The target is a viral hydroxyacid dehydrogenase, possibly just one domain of it.

Target sequence: MQFSVLKAKAVELDEFFLEMYVGGKRQFIQATVTPGKWEPQITDRHRTQLAEALGGKPHLVIYDRTNERIFAVQPRFVNSIQPLNSVF

Starting nanobody, numbered sequentially along the chain: QVQLQESGGGLVQAGGSLRVSCAASGRTIRNFDVAWFRQAPGKEREFLAAMDYEGKTEYGDSVRGRFTISRDYAKNSVDLQLDGLRPEDTAVYYCAATRIDLKLGREEDYDYWGQGTQVTVSS

Predicted structure:
């Protein structure tokens, strides 16, 4: 998926399901770009650290609710992004 | 929030062994990357060992083959087995944890820290 498409859709939805393919494994996570007040906050320091680790590759910083972690999603691994009210 | 508390430090003879433990409270460490660092007086903090949330381990060069990191999910703890101890291993040993998906060996990438436990190795 293109970065601009992923980012625009993630901002529009705020909370979503991601279908990803990482290391030959299909993964399906619930995530948000705006953690709730009782969830770990995504800080500017976190964004800088993740961007440095990825060497300037396109990415979206999210809170992964399925794994309870802050994660940088690379668009090339994303198959779909859908609203939480989607039936699967 | 997680709180970390180290224990198991003390005085040991050179060539001896110790096990230091990091008890976590407030929430499970299952989703955390965890690490051990140490700091001797007048020196920079040194990376010793880490385990990511999936169980992959990483060791500092100075301790590879002598120290072993493990988790105990029942106790919600992270342990470091210290074998073949030398006087230069004398330091305060610190436990650290994070939920950010980053590299394991950098101290600035860890959000939560214990207060430390003293390990002293006599000659």
């Amino acid at each position: 998926m293109q970065f601009s498409v992923l980012k625009a859709k993630a901002v529009e939805l705020d909370e979503f399901f991601l279908e990803m393919y990482v290391g030959g494994k299909r993964q399906f996570i619930q995530a948000t770009v705006t953690p709730g007040k009782w969830e770990p906050q995504i800080t500017d320091r976190h964004r800088t650290q993740l961007a440095e680790a990825l060497g300037g590759k396109p990415h979206l910083v999210i809170y992964d609710r399925t794994n309870e972690r802050i994660f940088a999603v690379q668009p090339r691994f994303v198959n779909s992004i859908q609203p939480l009210n989607s039936v699967f | 929030q997680v709180q970390l508390q180290e224990s198991g430090g003390g005085l040991v003879q050179a060539g001896g062994s110790l096990r230091v433990s990091c008890a976590a409270s407030g929430r499970t460490i299952r989703n955390f990357d965890v690490a051990w660092f140490r700091q001797a007086p007048g020196k920079e903090r040194e990376f010793l060992a880490a385990m990511d949330y999936e169980g992959k381990t990483e060791y500092g060069d100075s301790v590879r083959g002598r120290f072993t990191i493990s988790r105990d999910y029942a106790k919600n703890s992270v342990d470091l087995q210290l074998d073949g101890l030398r006087p230069e291993d004398t330091a305060v040993y610190y436990c650290a944890a994070t939920r950010i998906d980053l590299k394991l060996g950098r101290e600035e990438d860890y959000d939560y820290w214990g207060q430390g436990t003293q390990v002293t190795v006599s000659s």

All structures and binding outcomes here are computational estimates, and none has been measured.

Predicted binding by the R27M, D33S, R99H variant falls far behind that of the starting design, which is the parent, the best design so far. No reliable pose emerges. In the parent, binder Asp33 in CDR1 forms a salt bridge with target Arg69, and Arg27 only grazes target Glu68. Arg99 in CDR3 lies against target Pro40 and Arg69 and pairs backbones with Ile70. Serine cannot replace the charge at 33, a plausible cost, but the swaps are not separated.

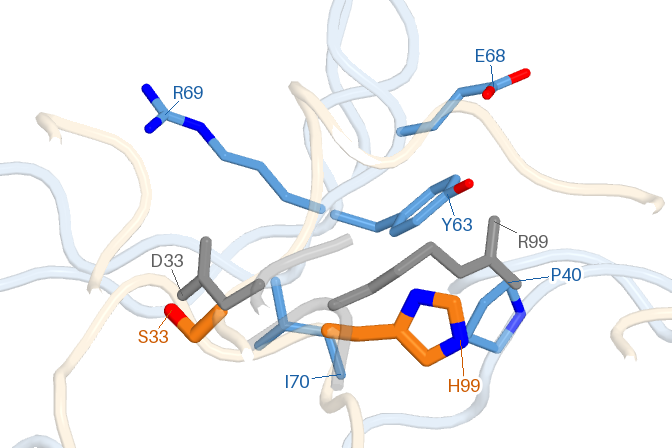
R99H and D33S near target Pro40, Glu68, Arg69 and Ile70, with old side chains in gray, new ones in orange and target residues in blue. In every panel, a dashed line is a polar contact in that particular model; the text goes by what most predictions agree on, which may be fewer bonds.

The N31K, D101F variant will presumably bind much more weakly than the parent. The model cannot place it with confidence. The parent's Asn31 in CDR1 hydrogen-bonds to the backbone of target Asn67, touches Glu68 and bonds to Arg69 through its own backbone. Its Asp101 in CDR3 makes a salt bridge with target Arg69, pairs backbones with Ile70 and contacts Phe71. Removing an acid and adding a lysine near that arginine may be electrostatically unfavorable.

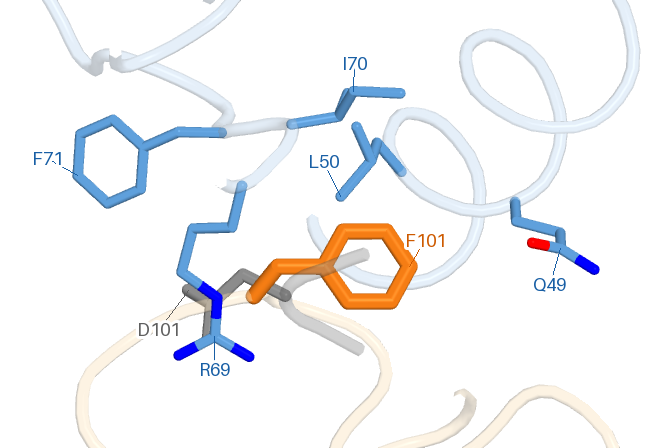
D101F with target Arg69, Ile70 and Phe71.

I'd call I100P a heavy loser for predicted binding. The parent's Ile100 nestles against target His46 and Leu50, both helical, and Ile70 on a strand, while the proline variant finds no dependable pose. Proline offers less hydrophobic reach and restricts the backbone. It likely disturbs the stretch of CDR3 in which residues 99 and 101 both hydrogen-bond to target Ile70.

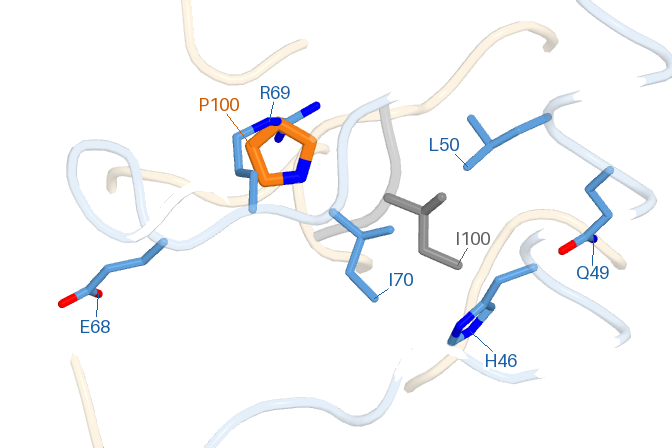
I100P laid onto the parent's pose, near target His46, Leu50 and Ile70.

Set against the parent, the R27P, F32W, L102V variant is predicted to bind far worse. Its placement is uncertain. Binder Arg27 and Phe32 have only glancing contact with target Glu68 and Arg69, respectively, whereas Leu102 rests on the target helix at Gln49 and Leu50. A shorter valine might not reach that surface, and proline or tryptophan could reshape CDR1.

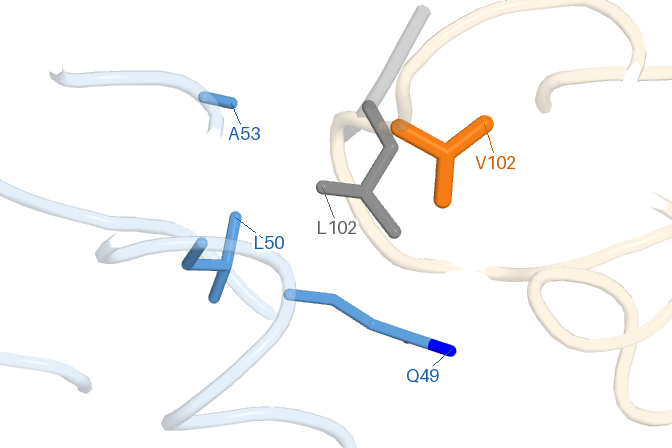
L102V with target Gln49, Leu50 and Ala53.

The D101A, L102R variant shows sharply reduced binding in the prediction. No convincing complex forms. Alanine cannot keep binder Asp101's salt bridge to target Arg69, and arginine puts a charge where Leu102 covers target Gln49 and Leu50. Either change could be responsible.

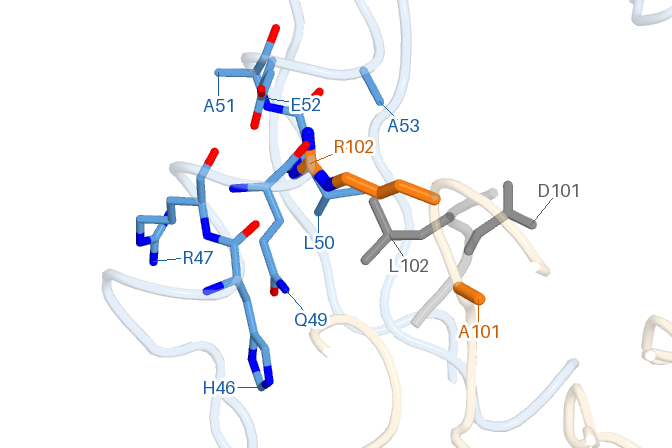
D101A and L102R laid onto the parent's pose, near target Gln49, Leu50, Glu52 and Ala53.

Swapping in D109N is expected to make the nanobody a stronger binder. Asp109 in CDR3 hydrogen-bonds to target Gln49, but the neutral asparagine only brushes it, and binder Arg99 also loses its contact with target Arg69. These contacts do not explain the gain, though they suggest that the hydrogen bond at 109 is dispensable. This variant becomes the parent.

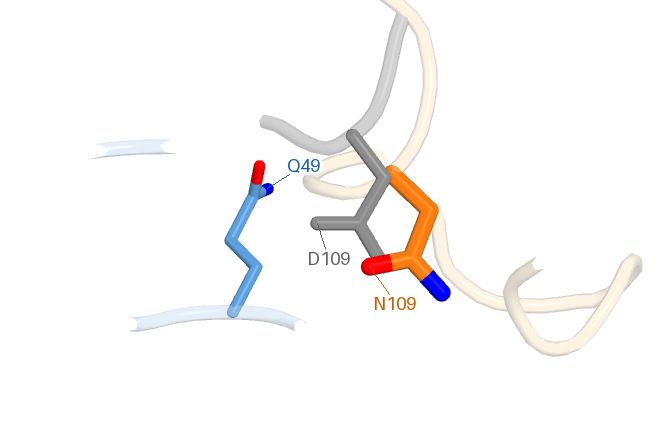
D109N beside target Gln49.

Modelled binding by the I100R, L102V variant trails that of the parent by a wide margin. There is no trustworthy pose. Both swaps alter the binder's hydrophobic contact with target Leu50. Arginine brings a long, charged side chain to the patch that Leu50 forms with His46 and Ile70, and valine shortens the side chain that also meets Gln49. Both look like poor fits, although neither is tested alone.

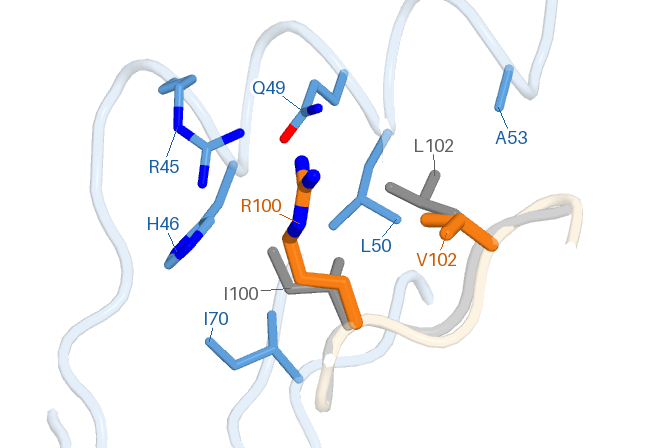
I100R and L102V laid onto the parent's pose, near target His46, Gln49, Leu50 and Ile70.

The D33Y, R99L variant will presumably show far weaker binding than the parent. The model does not settle on a complex. Tyrosine replaces binder Asp33, a salt-bridge partner of target Arg69, with a bulky neutral ring. Leucine could in principle keep Arg99's contact with target Pro40 and its backbone bond to Ile70, so I suspect position 33 more, without being able to separate the two.

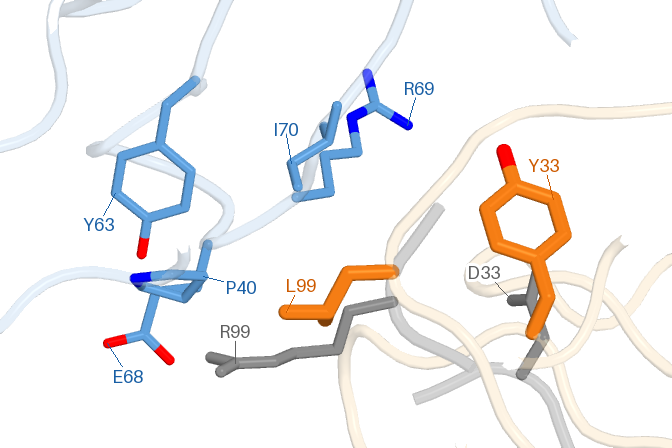
R99L and D33Y with target Pro40, Glu68, Arg69 and Ile70.

I'd call I100V with E108R a winner for predicted binding. Val100 keeps isoleucine's contacts with target His46, Leu50 and Ile70, so a slightly smaller branched side chain appears sufficient. The backbone of binder Glu108 bonds to target Gln49, and that of Arg108 reaches Arg45 as well. Elsewhere, binder Asp111 gains a hydrogen bond to target His46, while Tyr53 loses contact with target Asn67. CDR3 may sit better against the helix, but neither swap can claim the credit alone. Both pass into the new parent.

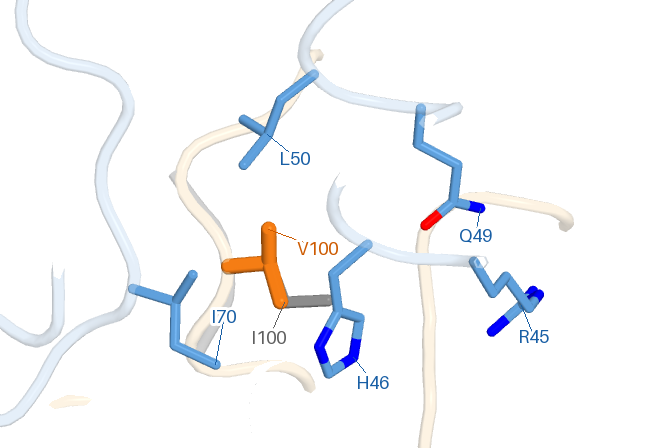
I100V with target His46, Leu50 and Ile70.

When N31I, F32Q and V100Y are compared together with the parent, computed binding is much worse. The pose is unresolved. Isoleucine lacks the amide with which binder Asn31 can bond to the backbone of target Asn67, and glutamine replaces an aromatic ring that only skims target Arg69. Tyrosine may be too large for Val100's place among target His46, Leu50 and Ile70.

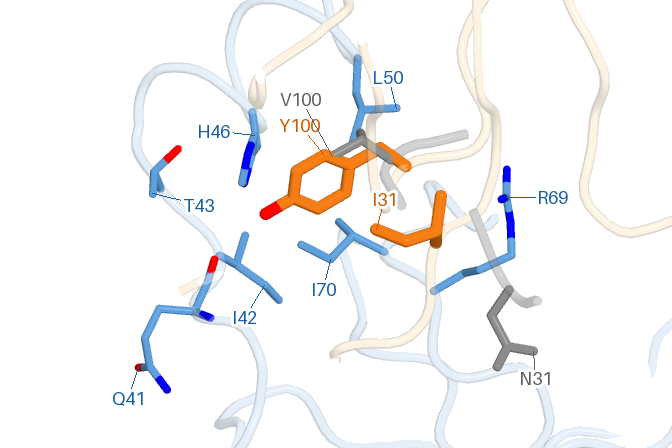
V100Y and N31I laid onto the parent's pose, near target His46, Leu50, Arg69 and Ile70.

The D33V variant shows greatly reduced predicted binding. This swap alone leaves the model without a reliable pose. Valine is close to aspartate in size but cannot form its salt bridge with target Arg69. The result fits the serine and tyrosine variants at binder position 33 and is the most direct sign that this acid matters.

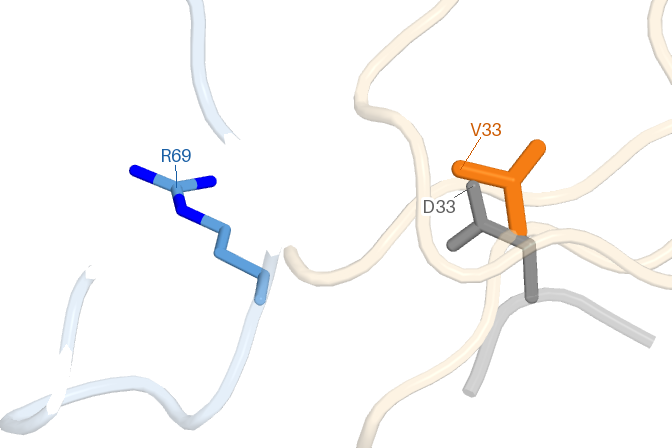
D33V beside target Arg69.

Swapping in F32Q and T98D is predicted to leave a much weaker binder. No credible placement results. Binder Phe32 and Thr98 each make only faint contact with target Arg69, so lost contacts explain little. These residues may instead support the shapes of CDR1 and CDR3. Simply offering another acid near Arg69 is not enough in this combination.

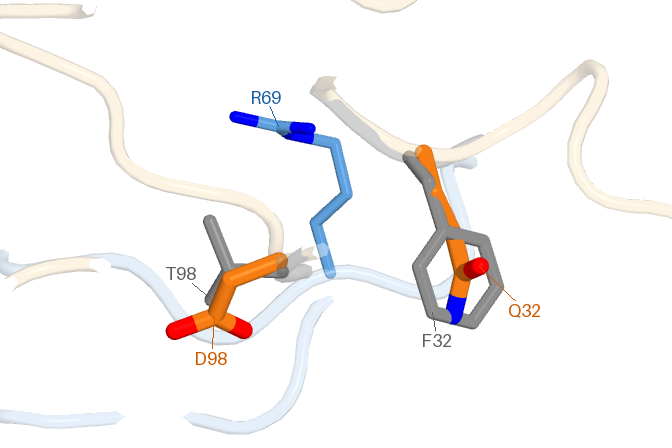
T98D and F32Q laid onto the parent's pose, near target Arg69.

Predicted binding by the R99Q, D101E, K103P variant surpasses that of the parent. Gln99 keeps the contact with target Pro40 and the backbone pairing with Ile70. It gives up the contact that Arg99 has with target Arg69 in this parent and adds a hydrogen bond to the backbone of Glu68. Glu101 preserves the Arg69 salt bridge and its own backbone bond to Ile70, but no longer touches Phe71.

Binder Lys103 has no steady contact, and Pro103 just grazes target Ala53. Binder Asp111 also gains packing against target His46. Less positive charge beside Arg69, the new hydrogen bond and a stiffer loop could each help. All three swaps carry forward in the new parent.

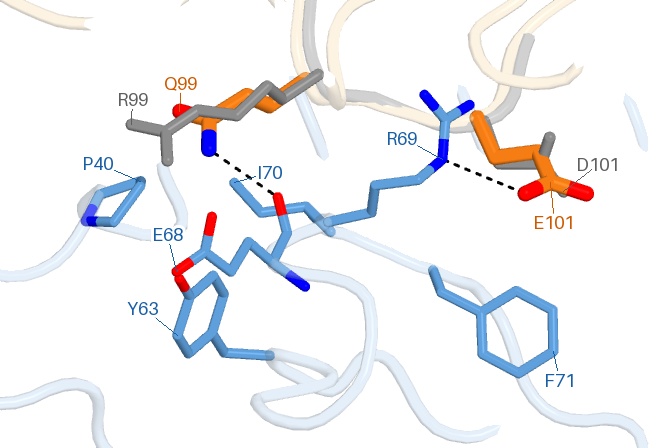
R99Q and D101E with target Pro40, Glu68, Arg69, Ile70 and Phe71.

The V100Y, N109Q variant will presumably bind far less well than the parent. It cannot be positioned with any certainty. Binder Asn109 hardly meets target Gln49, and glutamine is a modest change. Tyrosine at 100 again accompanies a large drop, which suggests crowding against target His46, Leu50 and Ile70, though it is not tested by itself.

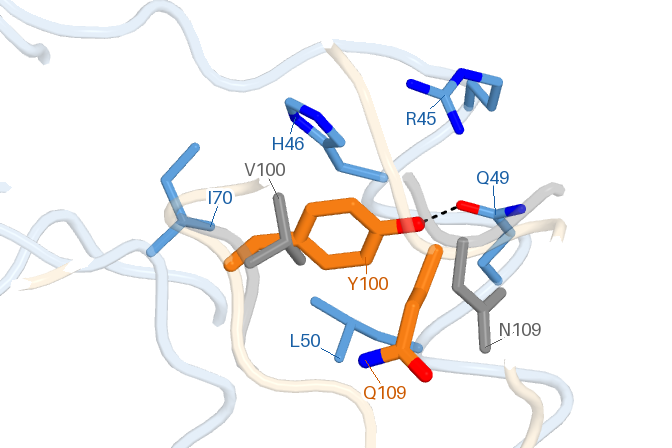
V100Y and N109Q with target His46, Gln49, Leu50 and Ile70.

I'd call E101I a loser for predicted binding. The complex holds, with Ile101 keeping the backbone pairing with target Ile70 and leaning on Arg69 and Phe71. The salt bridge to Arg69 is gone, however, and binder Asn31 loses contact with target Glu68. Hydrophobic contact apparently does not make up for the missing charge, in line with the phenylalanine and alanine variants at 101.

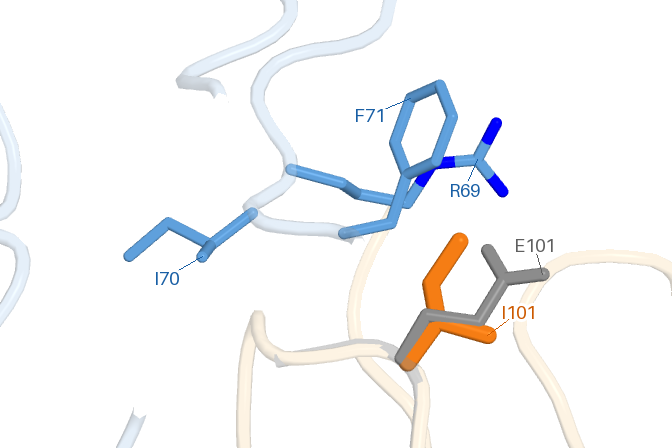
E101I with target Arg69, Ile70 and Phe71.

Judged against the parent, the N31K, D111E variant has far worse computed binding. Lys31 still touches target Glu68 and bonds to Arg69 through its backbone, but loses Asn31's hydrogen bond and packing with Asn67. Glu111 keeps the hydrogen bond to target His46, yet loses Asp111's packing against it and the salt bridge to Arg45. Keeping the negative charge does not preserve the geometry here, though the two swaps' shares of the loss are unknown.

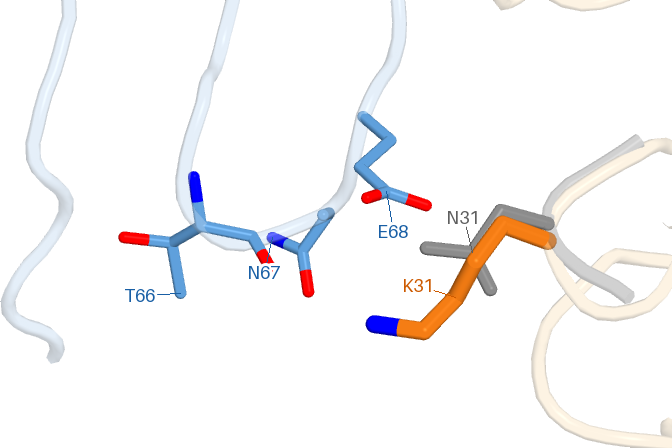
N31K with target Thr66, Asn67 and Glu68.

The T98M, L102F, D111F variant shows steeply reduced binding in the model. No well-defined pose remains. Phenylalanine at binder position 111 can make neither the salt bridge to target Arg45 nor aspartate's hydrogen bond to His46. At 102, its ring may fit target Gln49 and Leu50 less well than leucine does. Methionine enlarges position 98, which has little contact with target Arg69. The effects cannot be told apart.

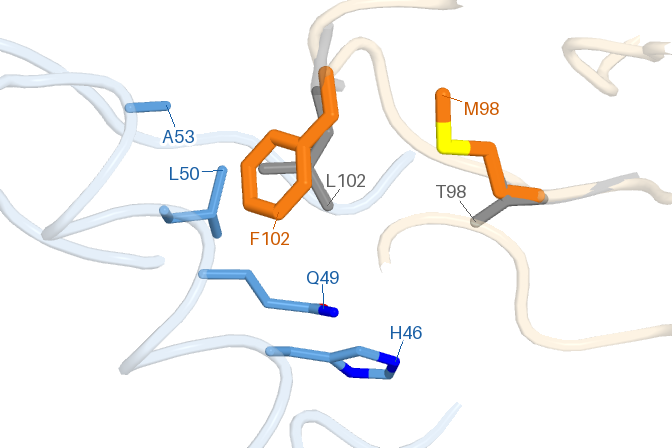
L102F and T98M laid onto the parent's pose, near target His46, Gln49, Leu50 and Ala53.

The best design overall carries R99Q, I100V, D101E, K103P, E108R and D109N, all in CDR3. It has a confidently modelled interface and is predicted to bind far better than the starting nanobody.

Final sequence: QVQLQESGGGLVQAGGSLRVSCAASGRTIRNFDVAWFRQAPGKEREFLAAMDYEGKTEYGDSVRGRFTISRDYAKNSVDLQLDGLRPEDTAVYYCAATQVELPLGRERNYDYWGQGTQVTVSS

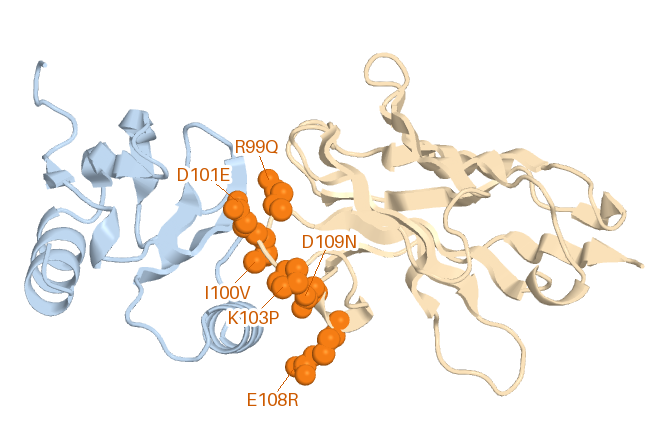
The whole final complex, with the target in pale blue, the binder in pale orange and side chains that differ from the start as orange spheres.

The predictions favor a binder that meets target Arg69 with acids, aspartate at 33 and aspartate or glutamate at 101, with binder Tyr53 lying against the same arginine. Single hydrophobic swaps at 33 and 101 both lower predicted binding, most severely at 33. The backbones of binder residues 99 and 101 pair with target Ile70. Small polar amides appear to suit the neighboring target backbone, with binder Asn31 bonding to Asn67 and Gln99 to Glu68.

Toward the target helix, the predictions favor a compact branched side chain, valine or isoleucine, at binder position 100, against His46, Leu50 and Ile70. Leucine at 102 covers target Gln49 and Leu50, aspartate at 111 engages Arg45 and His46, and the backbone at 108 bonds to Arg45 and Gln49. Neutral asparagine is preferred to aspartate at 109.

They disfavor removing the acids that meet Arg69 and placing proline at 100. On the weaker evidence of combined swaps, they also disfavor tyrosine or arginine at 100 and replacing Asn31, Phe32, Thr98, Leu102 or Asp111.